Researcher: The target is a Roadblock/LAMTOR2 domain-containing protein from Deinococcus: MKLDTLTNIPGVIASALVGPDGLPIESNGDGGEVLAAELAALRTGLDRMGRRLGSGEVTRLAFTSDRIEVVALAVGDWMLGAALVRSSDTRSAQQALARLAHEVDSLPRVDRS

The starting design is a 64-residue minibinder: MRVTAQLAPNLTLTVEFPPPGPGVKLSEKGKKELEARDILEYLRRNPDRLKRWAEFMESWGEKQ

Computed backbone of the complex, before any changes:
């Protein structure tokens, strides 16, 4: 499964891969299905706002609290997100998210190398 | 373009968009500020969704 590479990283609580029309393709961990559904709904509204701004669709979003950070990357029509524990170093998990987003094969190019 | 909204004292949402396209004739600063406030208004129109996100974040934090 594509999300398996995330489950081995300390601090990743849940992850989700959301396809077109908000369809959850894969989820992992406690709350992963809810993460998928809520990210899909949020992306739809935010994409509309971005287009009204004369910009484009969402590329990244993050919810941040004292203990938890949720990070999601939009790659083409897909969204890949994870819930992360802030007490650990989240940089490794966020890098793994970026790498996995490239593997989903909806990302048009590698611009972080 | 990065927009940050504080949803609650301990909960912040950051959203990134591509740069605005060419040809935008309205006051770009004013329009962007108005559209950024739309994120808050969208979430406030859906108070159950905002509450659910807060509950998810709290629940995940308690398990750590």
């Amino acid at each position: 499964m594509k999300l398996d590479t995330l489950t081995n990283i300390p601090g990743v609580i849940a992850s989700a891969l959301v396809g077109p029309d908000g369809l959850p393709i894969e989820s992992n961990g406690d709350g992963g299905e809810v993460l998928a559904a809520e990210l899909a709904a949020l992306r739809t509204g935010l994409d509309r706002m971005g287009r009204r701004l004369g910009s484009g669709e969402v590329t990244r979003l993050a919810f941040t609290s004292d203990r938890i950070e949720v990070v999601a990357l939009a790659v083409g029509d897909w969204m890949l997100g994870a819930a992360l524990v802030r007490s650990s170093d989240t940089r490794s998990a966020q890098q793994a998210l970026a790498r996995l987003a490239h593997e989903v094969d909806s990302l048009p190019r590698v611009d972080r190398s | 373009m990065r927009v940050t909204a504080q949803l609650a004292p301990n909960l912040t949402l950051t959203v990134e968009f591509p740069p605005p396209g060419p040809g935008v004739k309205l006051s770009e600063k004013g329009k962007k500020e108005l559209e950024a406030r739309d994120i808050l208004e969208y979430l406030r129109r859906n108070p159950d969704r905002l509450k659910r996100w807060a509950e998810f974040m709290e629940s995940w934090g308690e398990k750590q």

Where do they meet?

Modeller: The binder's second strand pairs with the target strand running from T59 to T64. Its first helix lies against target L42, M49 and L53, while its second covers a hydrophobic patch around target L35, F63, I68 and V70, with salt bridges to target D30 and E38. These structures and all the outcomes are predictions, so experiments might show something different.

Researcher: The first trial is F17W/L43F. What happens?

Modeller: Binder F17, on the pairing strand, rests against target G50 and V58, and binder L43, in the first helix, grazes target L42. The pair is computed to be neutral and is not kept. W17 hydrogen-bonds to the backbone of target L46, and F43 meets target L42 and F63, but the added contacts bring no clear gain.

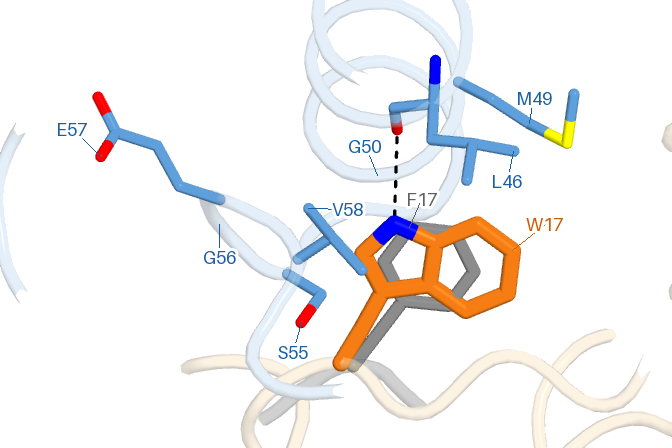
F17W, with the old side chain in gray, the new one in orange, and target residues including L46, M49, G50 and V58 in blue. Here and below, any dashes link polar atoms that lie close in one sampled model; the description keeps to bonds found in a majority of the models.

Researcher: And F17W alone?

Modeller: Replacing only the phenylalanine beside target G50 and V58 leaves the score about level, so the starting design stays. The bond to target L46 appears again, but binder V15, D38 and Y42 each lose some packing, which may offset it.

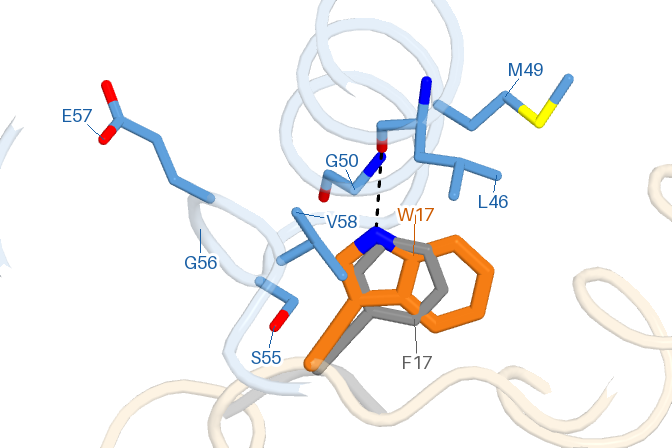
F17W beside target L46, M49, G50 and V58.

Researcher: What about F17W/E35L?

Modeller: This also replaces binder E35, a first-helix glutamate lying against target L53. The result is superior by the score and becomes the best design so far. Binder L35 touches target M49 and L53, and leucine probably suits these nonpolar neighbors better than a charged group does. Comparison with F17W alone credits E35L, at least when W17 is present.

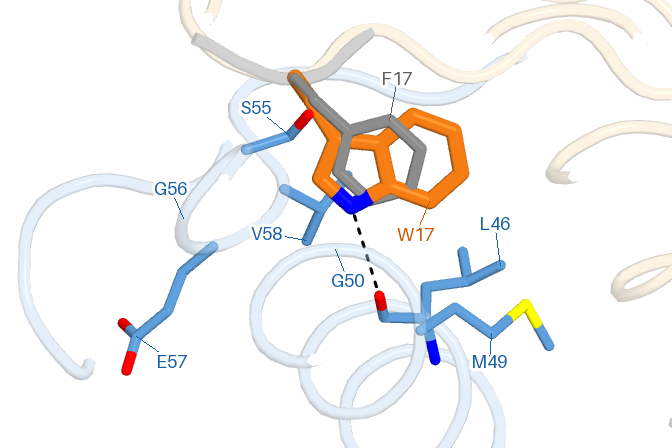
F17W with target L46, G50, S55, E57 and V58.

Researcher: How does R49H fare on that design?

Modeller: Binder R49, in the second helix, forms a salt bridge with target E38 and touches target A41. The swap is computed to be unfavorable and is dropped. Histidine hardly reaches either residue, though those losses alone may not explain the result.

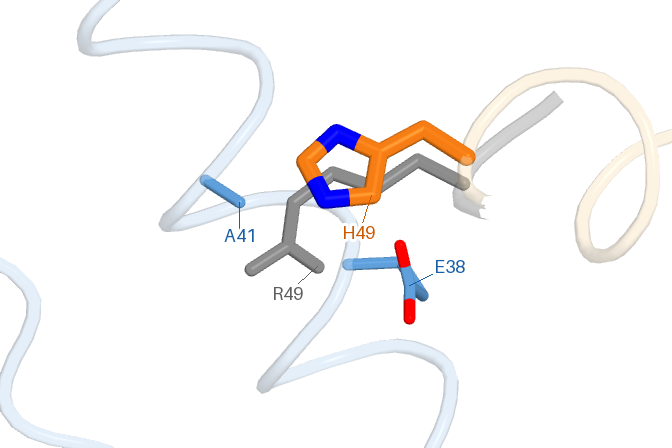
R49H near target E38 and A41.

Researcher: What does K63L do?

Modeller: Binder K63, at the end of the second helix, pairs with the charge of target D30. The score hardly moves, and lysine stays. Leucine simply rests against that aspartate, suggesting that this peripheral salt bridge contributes little.

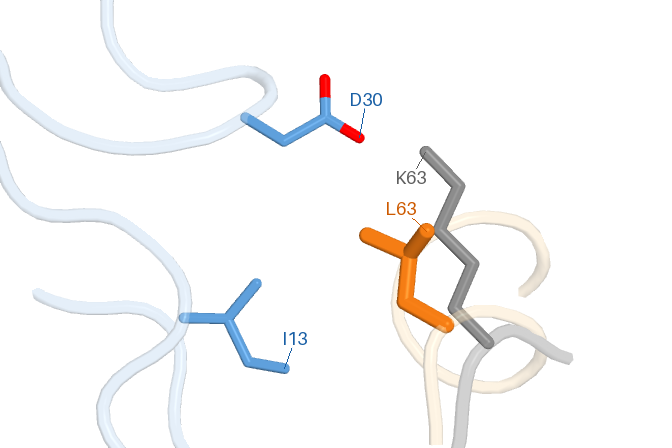
K63L with target I13 and D30.

Researcher: And L7K?

Modeller: Binder L7 reaches from the first strand to target F63. This variant is far inferior by the score and is set aside. Lysine finds no stable target contact, probably because its charge is poorly suited to the hydrophobic cluster around that ring.

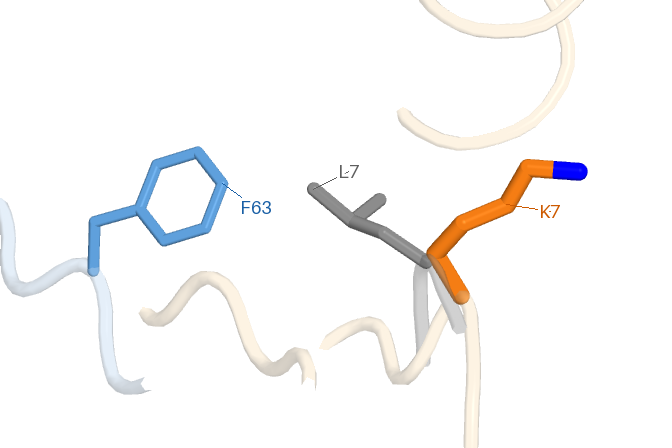
L7K and target F63.

Researcher: What comes of T12L/R49K?

Modeller: Binder T12 pairs through its backbone with target T64, while binder R49 contacts target E38 and A41. Together the swaps are computed to be neutral, and neither is kept. L12 preserves the backbone bond, which needs no particular side chain. K49 loses the salt bridge, so either that bridge is dispensable and histidine has some other drawback, or L12 compensates.

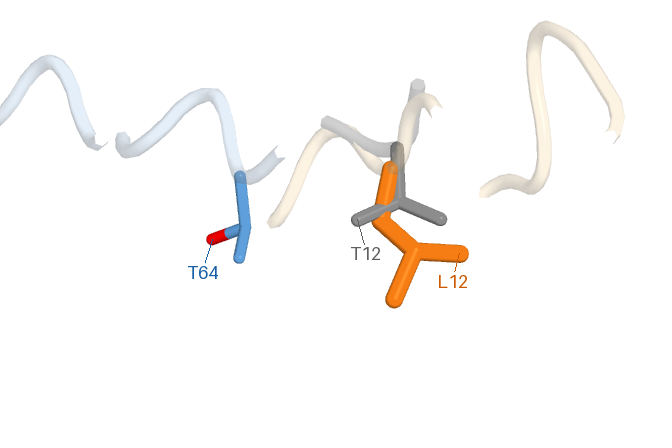
T12L beside target T64.

Researcher: How about P18L/L35Y?

Modeller: Binder P18, in the loop after the pairing strand, touches target T59, and binder L35 touches target M49 and L53. The combination is inferior by the score and is dropped. L18 adds backbone bonds to target G56 and E57, but Y35 trades target M49 for S55, and binder K31 loses target L53. The bulkier ring may displace the helix, or the loop may miss proline's rigidity; this trial cannot separate them.

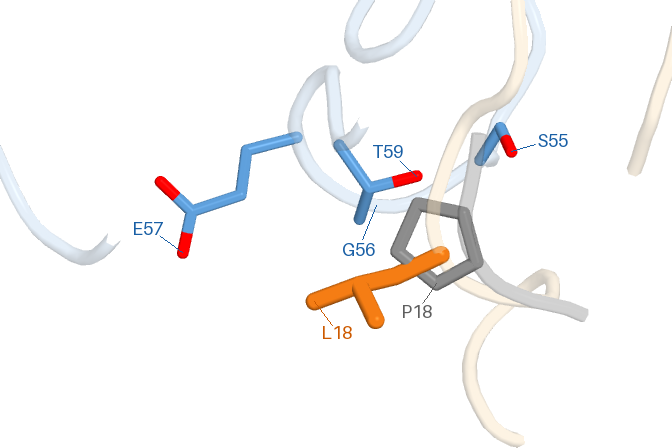
P18L with target S55, G56, E57 and T59.

Researcher: What happens with W17D?

Modeller: Binder W17 lies among target L46, G50, S55, E57 and V58. Aspartate there is computed to be unfavorable, so tryptophan stays. D17 only brushes target R60, and binder E16 loses a backbone bond to target T59. A small, charged residue probably leaves the pocket unfilled and unsettles the strand.

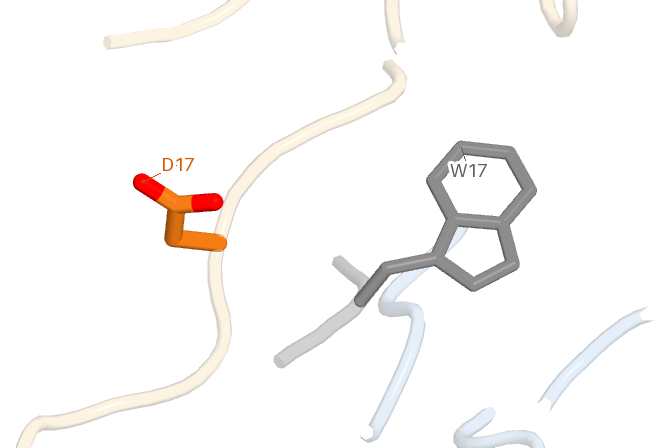
W17D, with the old binder laid onto the new pose and no target residue close enough to draw.

Researcher: And W53V?

Modeller: Binder W53, in the second helix, spans target L35, E38, L39, F63 and V70. By the score, valine is inferior, and it is not kept. Of those partners it reaches only F63, so it is likely too small for the patch.

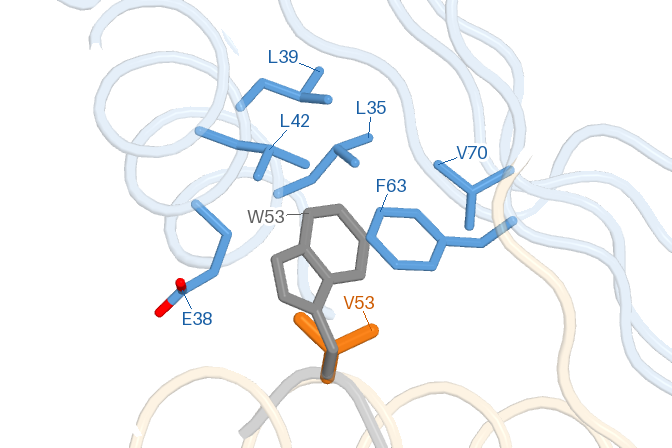
W53V among target L35, E38, L39, F63 and V70.

Researcher: What does W53A/M57F give?

Modeller: This replaces the same tryptophan along with binder M57, one turn away, which contacts target F63, T64, I68 and V70. The pair is computed to be strongly unfavorable and is discarded. A53 scarcely reaches target E38, while F57 meets target L35 and V70. Neither covers target F63, a plausible cause, though each swap's share is unknown.

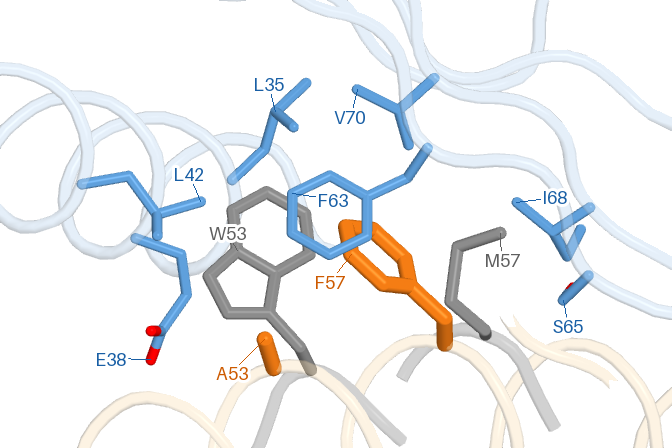
W53A/M57F with target L35, E38, F63, I68 and V70.

Researcher: How does G21D fare?

Modeller: Binder G21 sits in a loop, in faint contact with target G54. The designs are about equal by the score, so glycine remains. D21 makes a backbone bond to that residue, but binder K31 loses its hold on target L53, perhaps canceling the gain.

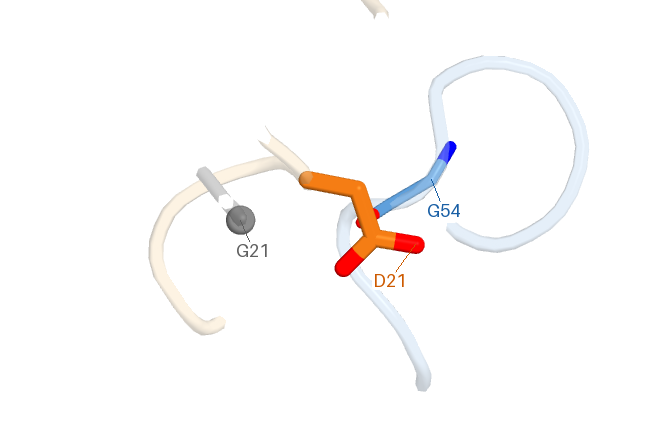
G21D next to target G54.

Researcher: What about L11Q/I39K?

Modeller: Binder L11, on the pairing strand, leans on target F63, and binder I39, in the first helix, lightly touches target L46 and M49. The variant is far inferior by the score and is dropped. Q11 still meets target F63, while K39 has no lasting target contact. Polar groups may disturb the hydrophobic interface or the binder's own core, but neither swap can be singled out.

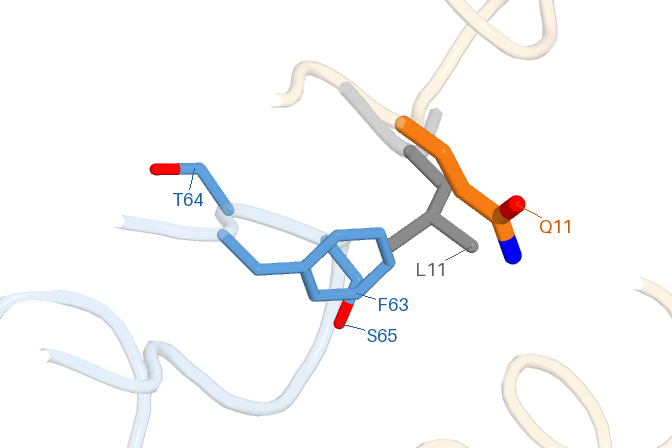
L11Q beside target F63, T64 and S65.

Researcher: And F56L?

Modeller: Binder F56, in the second helix, sits against target V34. Leucine is computed to be favorable and joins the best design so far. It keeps that contact, while binder W60 gains target A14 and binder K31 hydrogen-bonds to target S55. The smaller side chain may let the binder settle more snugly.

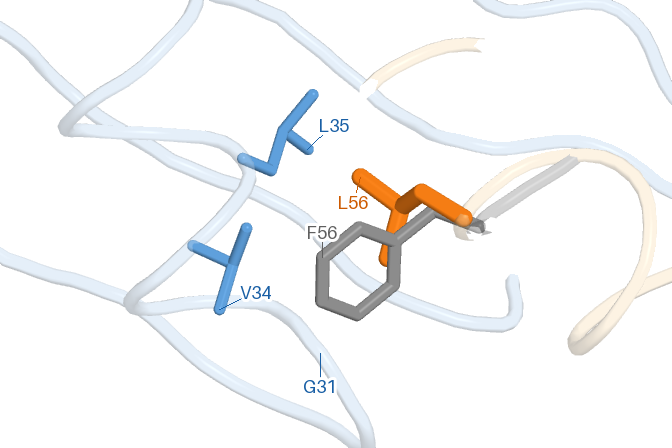
F56L with target G31, V34 and L35.

Researcher: What does E16D do?

Modeller: Binder E16 makes backbone bonds with target T59 and R60, plus a salt bridge to the latter. The swap is computed to make little difference and is not kept. The shorter aspartate loses the bridge but preserves the backbone bonds, suggesting that strand pairing matters more here.

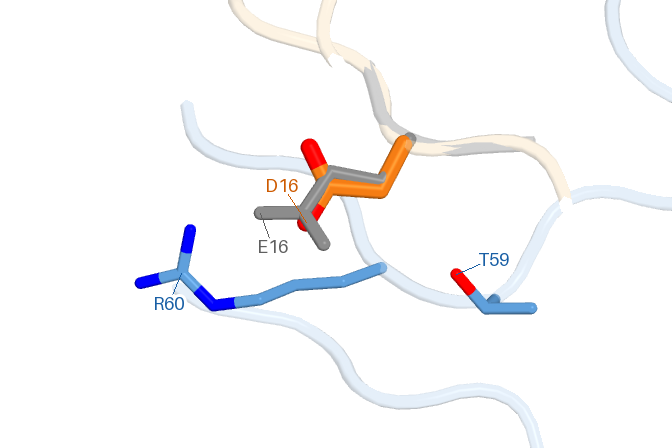
E16D opposite target T59 and R60.

Researcher: How about W17T/P18R?

Modeller: Binder W17 fills the space between target L46, M49, G50 and V58, and binder P18 touches target T59. The pair is inferior by the score, so both residues stay. T17 and R18 hydrogen-bond to the backbone at target S55 and E57, respectively, but threonine no longer reaches the target helix. Lost bulk would fit the W17D result, although replacing proline may also contribute.

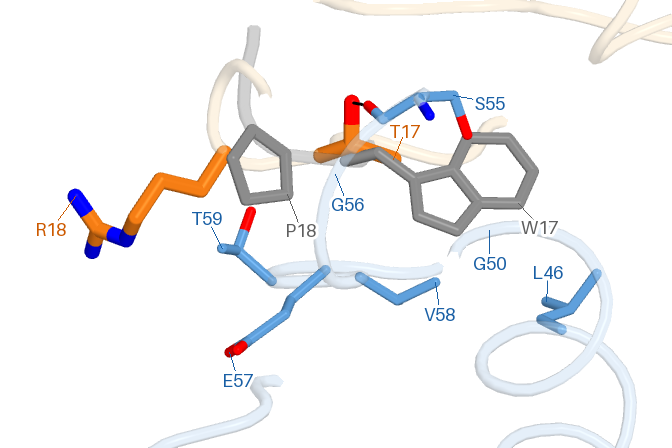
W17T/P18R with target L46, G50 and S55 through T59.

Researcher: What happens with Q64F?

Modeller: Q64, the binder's terminal residue, lies on target I13 and V85. Phenylalanine is computed to be unfavorable and is left out. It keeps both partners, adds target D30 and bonds through its backbone to target R67, while binder W60 loses target A14. These contacts do not clearly explain the decline.

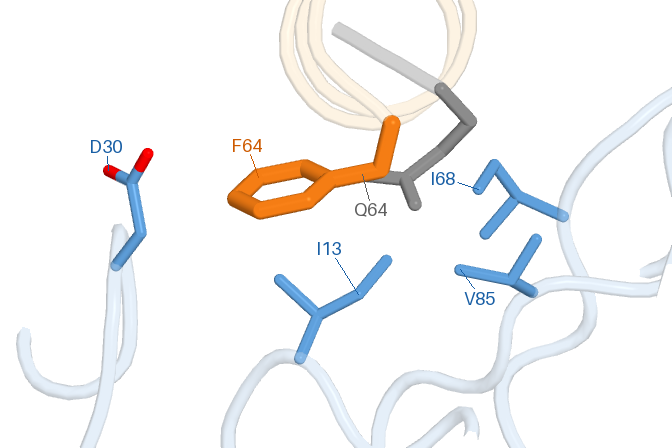
Q64F near target I13, D30, I68 and V85.

Researcher: And L43F alone?

Modeller: In the best design so far, binder L43 has no consistent target contact. The variant is superior by the score, and the swap is kept. F43 reaches target L42, plausibly extending the hydrophobic interface, and binder N10 gains contacts with target S65 and D66. Since F17W/L43F is neutral on the starting design, the benefit may depend on E35L, F56L or both.

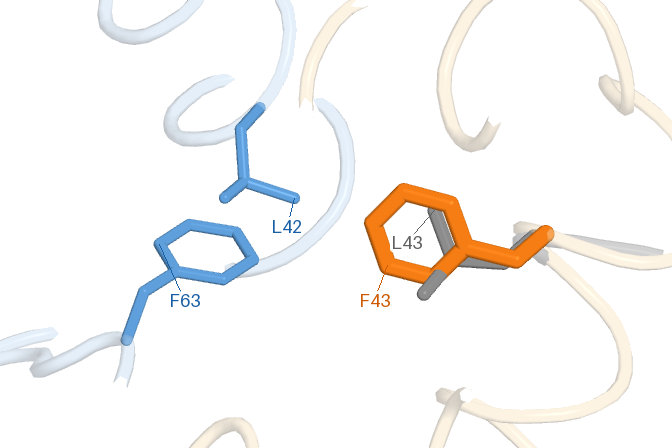
L43F with target L42 and F63.

Researcher: Which design is best overall?

Modeller: The one carrying F17W/E35L/L43F/F56L, which is far superior to the start by the score and has a confidently predicted interface. Its sequence is: MRVTAQLAPNLTLTVEWPPPGPGVKLSEKGKKELLARDILEYFRRNPDRLKRWAELMESWGEKQ

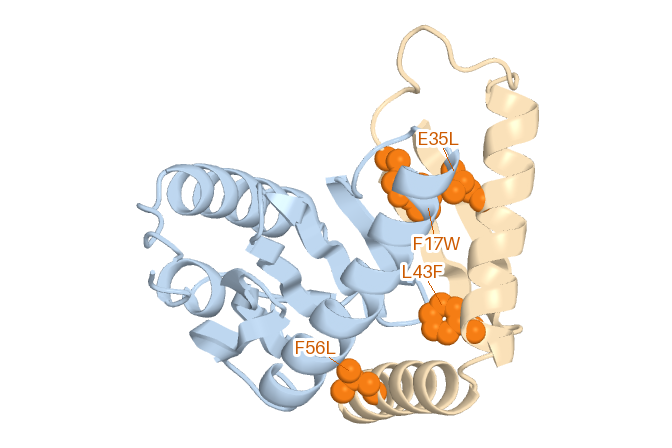
The whole final complex, with the target in pale blue, the binder in pale orange and the side chains that differ from the start as orange spheres.

Researcher: What does this target want from a binder?

Modeller: The predictions favor a strand paired with the target's edge through the backbone of binder positions 12, 14 and 16, with hydrophobic side chains alongside. Binder L7, L11 and L13 gather around target F63, and binder W53, M57 and W60 cover the patch around target L35 and V70, although L13 and W60 are never varied. Binder position 17 suits an aromatic ring, either phenylalanine or tryptophan. The predictions also favor leucine at binder position 35 against target M49 and L53, leucine at 56 against target V34 and, with those present, phenylalanine at 43 against target L42.

The salt bridges from binder E16 and K63 appear individually dispensable. The predictions disfavor lysine at binder position 7, aspartate at 17, a small residue at 53, histidine at 49, phenylalanine at 64, and polar replacements at 11 and 39 together. Overall, they favor nonpolar side chains sized to fit each hydrophobic patch, with charges kept at the rim.